The target is the UPF0122 protein GX060_08955 from a Bacillota bacterium, or possibly one domain of it. Its binding site is a largely helical surface, rich in aromatic side chains, next to a loop that carries an aspartate. The binder is a nanobody, which reaches the site with three loops, CDR1, CDR2 and CDR3. Every structure and binding effect here is predicted by computation, and none is measured.

Target sequence: MEHFIRVYQLFSFYGQLLTEKQRLAVEWYFGHDLSLAEIASELGISRQAVHDLLKRAEQTLTAYEEKLGLAESYARRQEQLAKLDQLLKQLRDDEADPRWQQVFALLAELSK

Starting nanobody: QVQLVETGGGSVQAGDSLTLSCAASERTFNPNFSGWYRQVPGKEREPVAALSRLGRRTNYADSVEGRFTISRDNAKNTMYLRMSSLKPEDTAVYYCAAIHFSAGTPGLDYWGQGTQVTVSS

This is the structural model for those sequences.
């Protein structure tokens, strides 16, 4: 399950860089839960050809993430924004709270 | 604006069974992945069970495997968590969650408000 979610997350960032057949295979297999046999029937190719297509597509998506890191950057930004939101809510209740330094540190990181 | 709503929580005795339900506010909501999480106060939310879009793949936390079953009724567009042989350590707020991916965007996470499950010894 985690592997399927991971591949489909990378697909959301890099799917436009795949071939059309690769995009359909990834979407159907990892996102829509179709079997190799069902995809093979839809594409008019063998199950082994679908397996090879998916393997190459996954390798391509992984290689783009290794070089560009868009999924990692997005996840880090979302984590930082969630921490900032929590701190701002806490500060609204106490304006003299010493956590102002945490707020400004997070804002500086997000501005990079 | 899809909302997820959990029902079926409550208080039970150790060894009892309980079934949680998760319904989406929109009938056409068909997420790529869905599942259940739980949270004990003061601890991080942890995964319990997960289900792929067609239900062909399921995953369970080691602590609940063999006791809990995730399923979906497509006619009702409702996801379930059947919990059997409940233990006091299963006491938590249970959240249903889903991930829906659209072309050209990162996946969107959807969360319910949570339902309390309390298991007494």
């Amino acid at each position: 399950m985690e592997h399927f979610i991971r591949v489909y997350q990378l697909f959301s960032f890099y799917g436009q860089l795949l071939t059309e057949k690769q995009r359909l295979a990834v979407e159907w297999y990892f996102g829509h839960d179709l079997s190799l046999a069902e995809i093979a029937s839809e594409l008019g190719i063998s199950r082994q050809a679908v397996h090879d297509l998916l393997k190459r597509a996954e390798q391509t998506l992984t290689a783009y993430e290794e070089k560009l890191g868009l999924a990692e950057s997005y996840a880090r930004r979302q984590e930082q924004l969630a921490k900032l939101d929590q701190l701002l809510k806490q500060l609204r209740d106490d304006e003299a709270d010493p956590r102002w330094q945490q707020v400004f540190a997070l804002l500086a990181e997000l501005s990079k | 604006q899809v909302q997820l709503v959990e029902t079926g929580g409550g208080s039970v005795q150790a060894g009892d069974s309980l079934t949680l339900s998760c319904a989406a506010s929109e009938r056409t909501f068909n997420p790529n992945f869905s599942g259940w999480y739980r949270q004990v106060p003061g601890k991080e939310r942890e995964p319990v069970a997960a289900l792929s879009r067609l239900g062909r793949r399921t995953n369970y936390a080691d602590s609940v495997e063999g006791r809990f079953t995730i399923s979906r009724d497509n006619a009702k567009n409702t996801m379930y968590l059947r919990m059997s042989s409940l233990k006091p350590e299963d006491t938590a707020v249970y959240y249903c969650a889903a991930i829906h991916f659209s072309a050209g965007t990162p996946g969107l996470d959807y969360w319910g408000q949570g339902t309390q499950v309390t298991v007494s010894s």

Residues are numbered sequentially along each chain, not by an antibody scheme. At the start, the binder's CDR1 lies against target Met1, Phe4, Ile5 and Tyr8. CDR2 gathers around target Asp33, and CDR3 runs along the helix from target Ile5 to Phe13. Each mutant is made from the working design, the best so far, and compared with it. All mutations are in the binder.

## Mutant 1: CDR2 and CDR3

Arginine 53 to tyrosine, leucine 54 to valine, proline 106 to phenylalanine and glycine 107 to threonine make the nanobody far less likely to bind, by the model. Arg53 normally hydrogen-bonds to target His32, Leu54 meets target Asp33, and Pro106 rests on target Phe13 and Tyr74. Gly107 has no lasting contact. The mutant cannot be placed reliably, so no single mutation can be blamed.

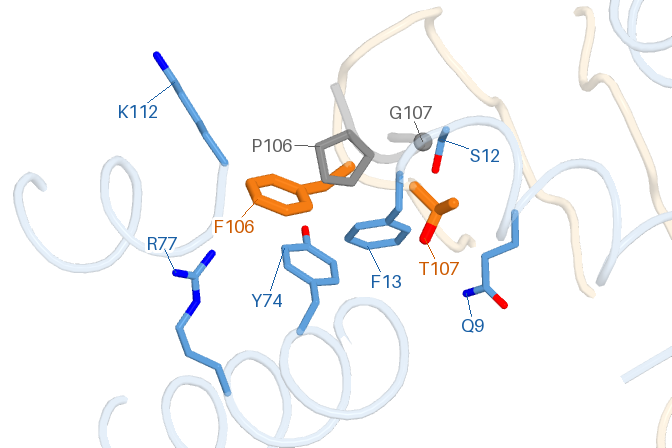
Proline 106 to phenylalanine and glycine 107 to threonine near target Phe13 and Tyr74, with old side chains gray, new ones orange and target residues blue. These views use one predicted model apiece and draw its polar contacts as dashes; only those that persist from model to model count as bonds in the text.

## Mutant 2: positions 51 to 55

With leucine 51 to arginine, serine 52 to alanine, leucine 54 to isoleucine and glycine 55 to valine, predicted binding becomes much less likely. Ser52 and the backbones of Leu54 and Gly55 all hydrogen-bond to target Asp33, while Leu51 only grazes target Met1. Alanine lacks the hydroxyl, and valine may strain a turn built on glycine, but there is no dependable pose to confirm either idea.

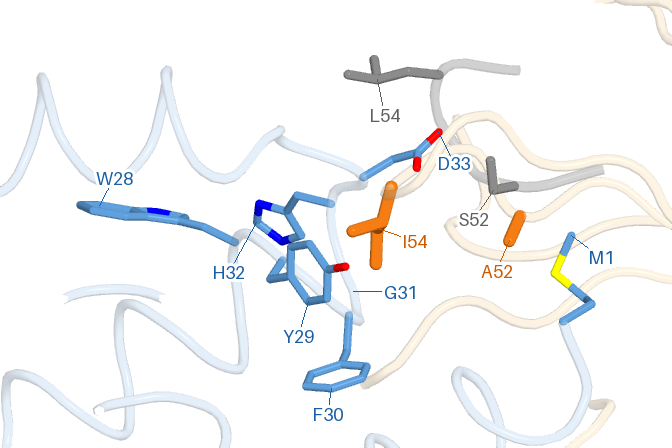
Leucine 54 to isoleucine and serine 52 to alanine near target His32 and Asp33, with the mutant laid onto the earlier design's pose.

## Mutant 3: CDR2 and position 101

This mutant combines arginine 53 to aspartate, leucine 54 to serine, arginine 57 to histidine and phenylalanine 101 to tyrosine, and the model finds it far less likely to bind. Its placement is uncertain. Arg57 had formed a salt bridge with target Asp33 and a hydrogen bond with target Tyr29. Removing two positive charges and adding a negative one plausibly suits this acidic patch poorly.

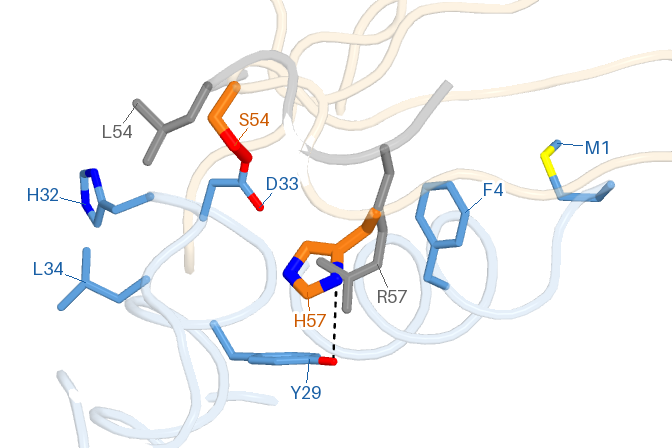
Arginine 57 to histidine and leucine 54 to serine near target Tyr29 and Asp33.

## Mutant 4: position 33

Phenylalanine 33 to valine, on its own, is less likely to bind in the model. The CDR1 ring spans target Met1, Phe4, Ile5 and Tyr8, whereas valine reaches only Phe4 and Ile5. The pose shifts, and binder Ala50 and Ser52 also lose target Met1. Valine is hydrophobic too, so size and shape appear to matter here.

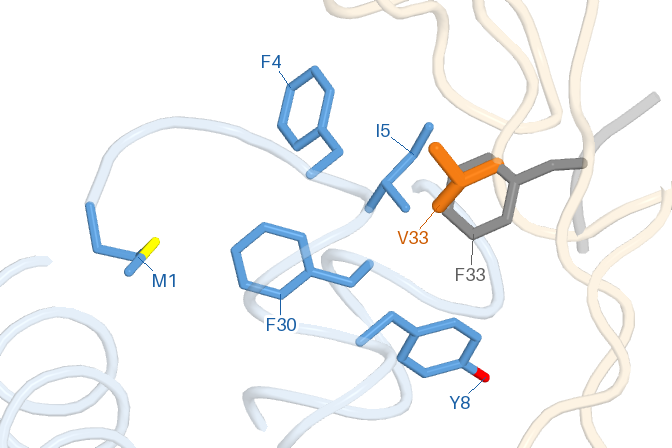
Phenylalanine 33 to valine beside target Met1, Phe4, Ile5 and Tyr8.

## Mutant 5: positions 33, 54 and 55

Pairing phenylalanine 33 to valine with leucine 54 to arginine and glycine 55 to asparagine lowers the predicted likelihood of binding. Val33 again covers less of the target. Arg54 and Asn55 keep the backbone hydrogen bonds to target Asp33, and Arg54 adds a salt bridge to target Glu38. However, binder Arg56 loses its own bridge to Glu38, so the interaction simply changes hands.

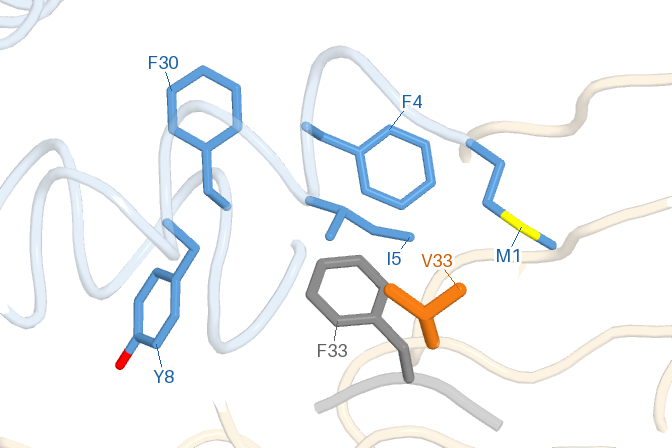
Phenylalanine 33 to valine among target Phe4, Ile5 and Tyr8.

## Mutant 6: positions 52, 54 and 107

After serine 52 to proline, leucine 54 to isoleucine and glycine 107 to valine, the model judges binding much less likely. No trustworthy pose emerges. Proline cannot supply serine's hydrogen bond to target Asp33 and restricts the backbone, which may disturb CDR2, although the other two mutations could contribute.

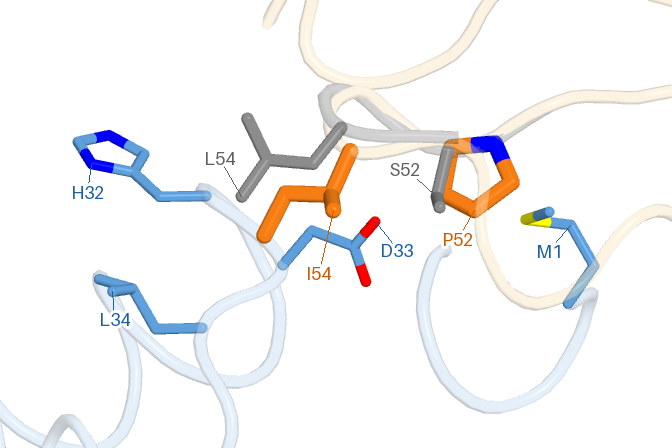
Serine 52 to proline and leucine 54 to isoleucine near target Asp33, with the mutant laid onto the earlier design's pose.

## Mutant 7: position 101

Phenylalanine 101 to methionine is more likely to bind, by the model. Both side chains touch target Tyr8, Gln9 and Ser12, and the gains come further along CDR3. Binder Ala103 now meets target Phe11, and Gly104 and Thr105 form backbone hydrogen bonds with the backbone of target Ser12. The slimmer, flexible methionine probably lets the loop settle against the helix. This becomes the working design.

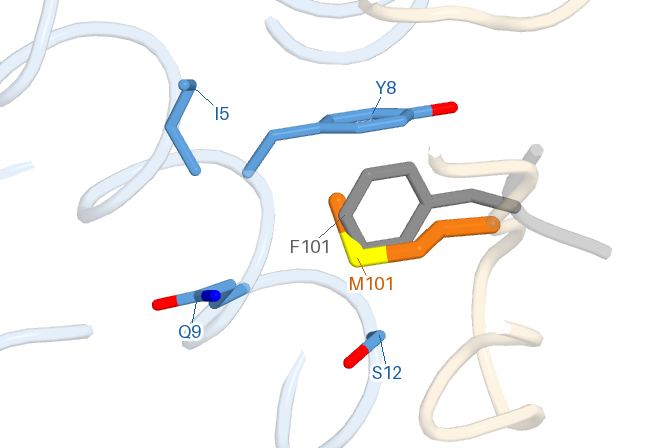
Phenylalanine 101 to methionine beside target Tyr8, Gln9 and Ser12.

## Mutant 8: position 52

Serine 52 to threonine leaves the nanobody about as likely to bind, by the model. Threonine keeps the hydroxyl and its hydrogen bond to target Asp33. An added contact with target Met1 brings no evident benefit, and the working design retains serine.

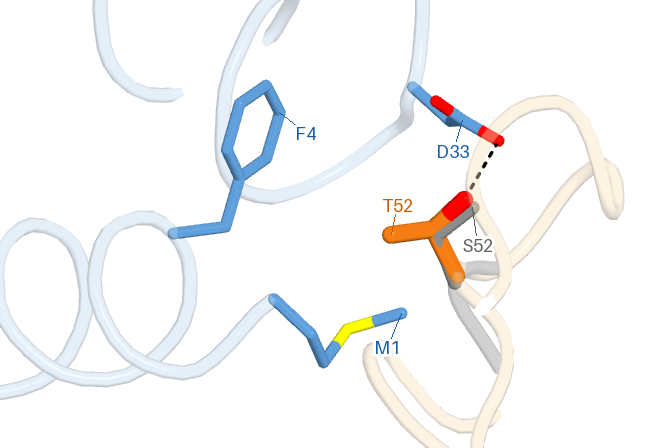
Serine 52 to threonine near target Met1, Phe4 and Asp33.

## Mutant 9: positions 102, 103 and 108

Together, serine 102 to glycine, alanine 103 to leucine and leucine 108 to isoleucine raise the predicted likelihood of binding. Where alanine reached only target Phe11, leucine also covers Gly15 and Gln16. Position 102 still only brushes the target, 108 makes no lasting contact, and binder Thr105 loses its hydrogen bond to target Ser12. Leucine's broader packing is a plausible cause, though it is not tested alone. All three mutations enter the working design.

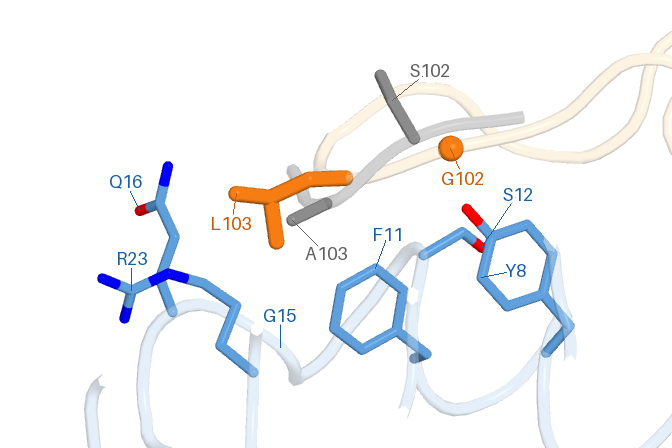
Alanine 103 to leucine and serine 102 to glycine near target Phe11, Gly15 and Gln16.

## Mutant 10: positions 54, 56 and 101

Leucine 54 to lysine, arginine 56 to asparagine and methionine 101 to threonine give a mutant that is far less likely to bind in the model. It has no reliable pose. Neutral asparagine cannot replace the salt bridge from Arg56 to target Glu38, and short threonine may not cover target Ile5, Tyr8 and Gln9 as methionine does in the working design.

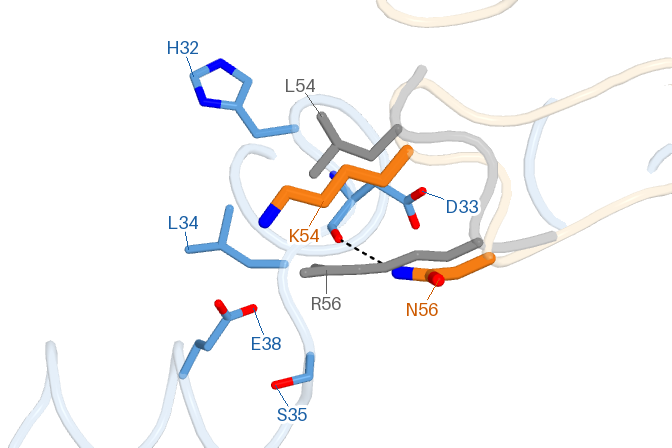
Arginine 56 to asparagine and leucine 54 to lysine near target Asp33 and Glu38.

## Mutant 11: positions 33, 102 and 106

With phenylalanine 33 to glutamine, glycine 102 to lysine and proline 106 to valine, the predicted chance of binding drops sharply. Gln33 hydrogen-bonds to the backbone of target Phe4 but loses target Met1 and Ile5. Val106 keeps proline's partners, and Lys102 hardly reaches the target. Binder Met101 also loses target Gln9, and binder Glu44 approaches the like-charged target Glu79. A polar residue on the hydrophobic patch is a likely cost, though perhaps not the only one.

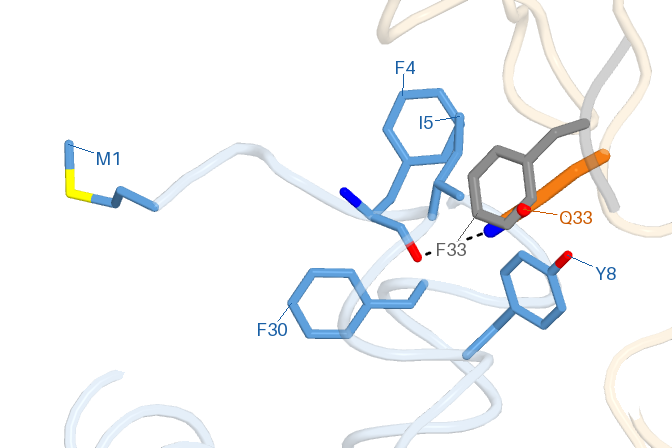
Phenylalanine 33 to glutamine beside target Phe4, Ile5 and Tyr8.

## Mutant 12: position 105

Threonine 105 to arginine makes binding neither clearly more nor less likely, by the model. Either residue only skims target Ser12, and the new charge finds no partner. The working design keeps threonine.

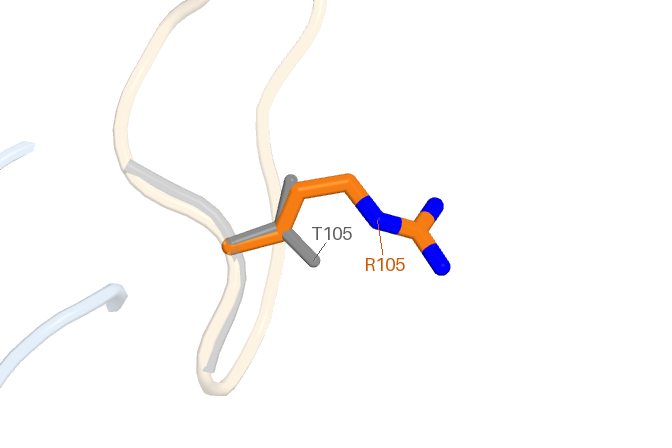
Threonine 105 to arginine, with no target residue close enough to be drawn.

## Mutant 13: position 52

Serine 52 to tyrosine is far less likely to bind, by the model. The ring touches target Phe4, Phe30 and Asp33, but the hydrogen bond to Asp33 disappears, and binder Arg57 loses target Phe4. Since threonine is tolerated, this position seems to need a hydroxyl held close to the backbone. Tyrosine carries its hydroxyl much further out.

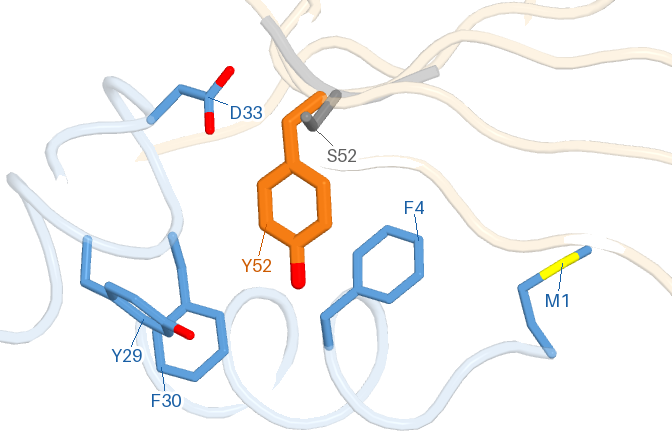
Serine 52 to tyrosine among target Phe4, Phe30 and Asp33.

## Mutant 14: positions 101 to 103

Methionine 101 to phenylalanine, glycine 102 to serine and leucine 103 to alanine restore three starting residues, and predicted binding becomes less likely. Ala103 gives up target Phe11, Gly15 and Gln16, and Phe101 misses target Ile5. Binder Gly104 loses its hydrogen bond to target Ser12, and binder Phe33 loses target Tyr8. CDR3 appears to fit the helix less closely.

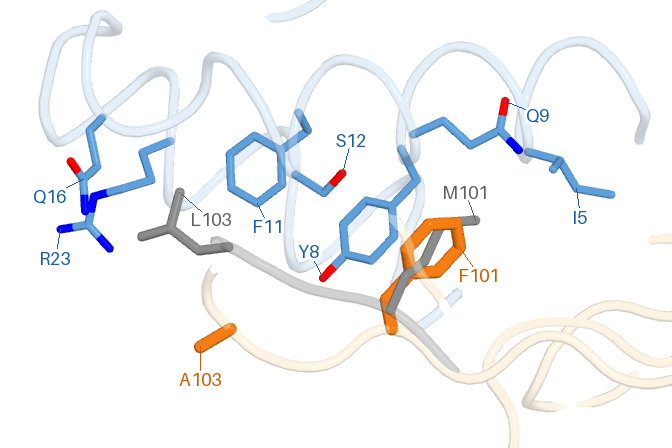
Methionine 101 to phenylalanine and leucine 103 to alanine near target Tyr8, Phe11 and Gln16.

## Mutant 15: CDR2 and position 102

The model rates arginine 56 to histidine, arginine 57 to glycine, asparagine 59 to methionine and glycine 102 to tyrosine as much less likely to bind. It cannot place the mutant with confidence. The arginines that bridged to target Glu38 and Asp33 are both gone, a plausible cause that cannot be separated from the other two mutations.

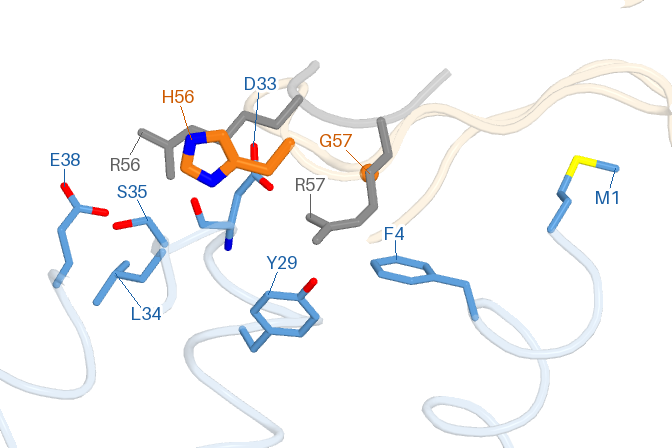
Arginine 56 to histidine and arginine 57 to glycine near target Tyr29, Asp33 and Glu38.

## Mutant 16: along CDR3

A mutant with methionine 101 to phenylalanine, glycine 102 to serine, threonine 105 to arginine and isoleucine 108 to leucine is less likely to bind in the model. Phe101 again misses target Ile5, while the other three positions touch little or nothing. Leu103 is still present, so it is not enough by itself to hold the working design's advantage. The result fits a preference for methionine at 101.

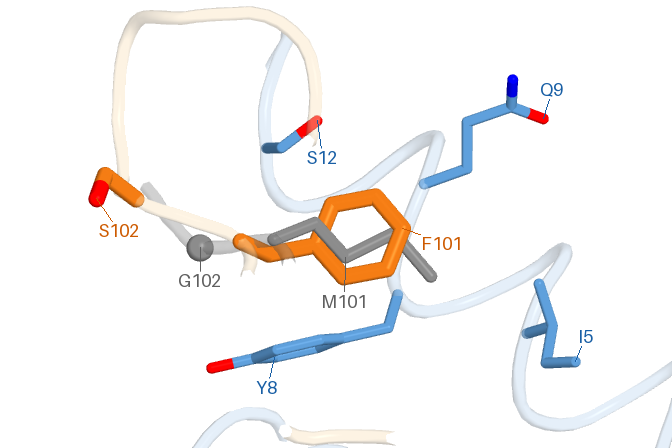
Methionine 101 to phenylalanine and glycine 102 to serine near target Ile5, Tyr8 and Ser12.

## Mutant 17: position 52 and CDR3

Serine 52 to threonine, histidine 100 to valine, threonine 105 to arginine and aspartate 109 to threonine make the nanobody more likely to bind, by the model. Thr52 keeps the hydrogen bond to target Asp33, and both it and binder Ala50 gain target Phe4. Yet the mutations at 52 and 105 each made little difference alone, and positions 100 and 109 have no lasting target contact. The contacts do not clearly explain the gain. All four mutations are carried forward.

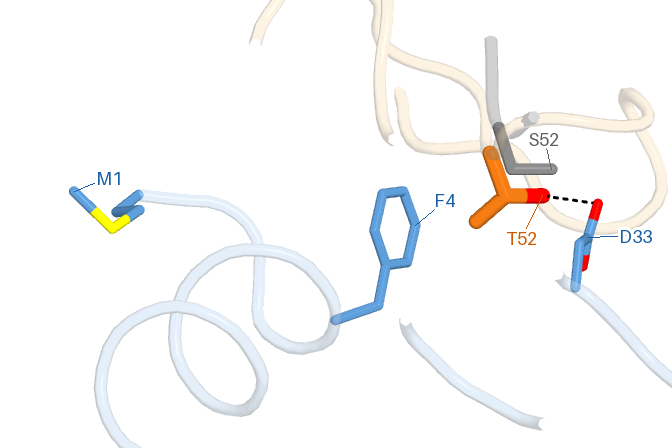
Serine 52 to threonine beside target Phe4 and Asp33.

## What the target asks of a binder

Mutant 17 is the best design overall. By the model it is far more likely to bind than the starting nanobody, and its interface is predicted with confidence.

Final nanobody: QVQLVETGGGSVQAGDSLTLSCAASERTFNPNFSGWYRQVPGKEREPVAALTRLGRRTNYADSVEGRFTISRDNAKNTMYLRMSSLKPEDTAVYYCAAIVMGLGRPGITYWGQGTQVTVSS

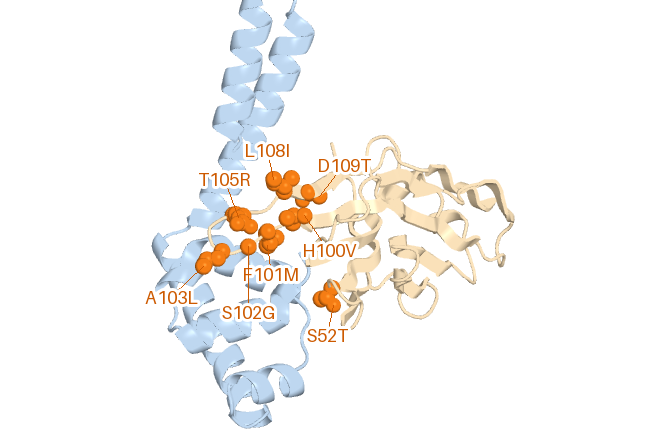
The whole final complex, with the target pale blue, the binder pale orange and side chains that differ from the start shown as orange spheres.

The predictions favor three features. The first is a large hydrophobic ring at binder position 33, covering target Phe4, Ile5 and Tyr8. Valine does worse there, as does the mutant containing glutamine.

The second is a polar grip on the target loop. A small hydroxyl side chain at binder 52, serine or threonine, joins the backbone of 54 to 56 in hydrogen-bonding to target Asp33. Binder Arg57 and Arg56 pair with target Asp33 and Glu38, and binder Arg53 bonds to target His32. The arginines are only ever replaced alongside other mutations, so their individual worth is inferred.

The third is a CDR3 that lies close along the helix. Flexible methionine at binder 101 is favored against target Tyr8 and Gln9, and leucine at 103 probably helps by covering target Phe11, Gly15 and Gln16. Binder Gly104 bonds to the backbone of target Ser12, and binder Pro106 rests on target Phe13 and Tyr74. Position 105 accepts threonine or arginine.

The predictions argue against shrinking position 33, placing a bulky side chain at 52, returning to phenylalanine at 101, or rewriting several CDR2 residues in ways that remove its arginines or its hydrogen bonds to target Asp33.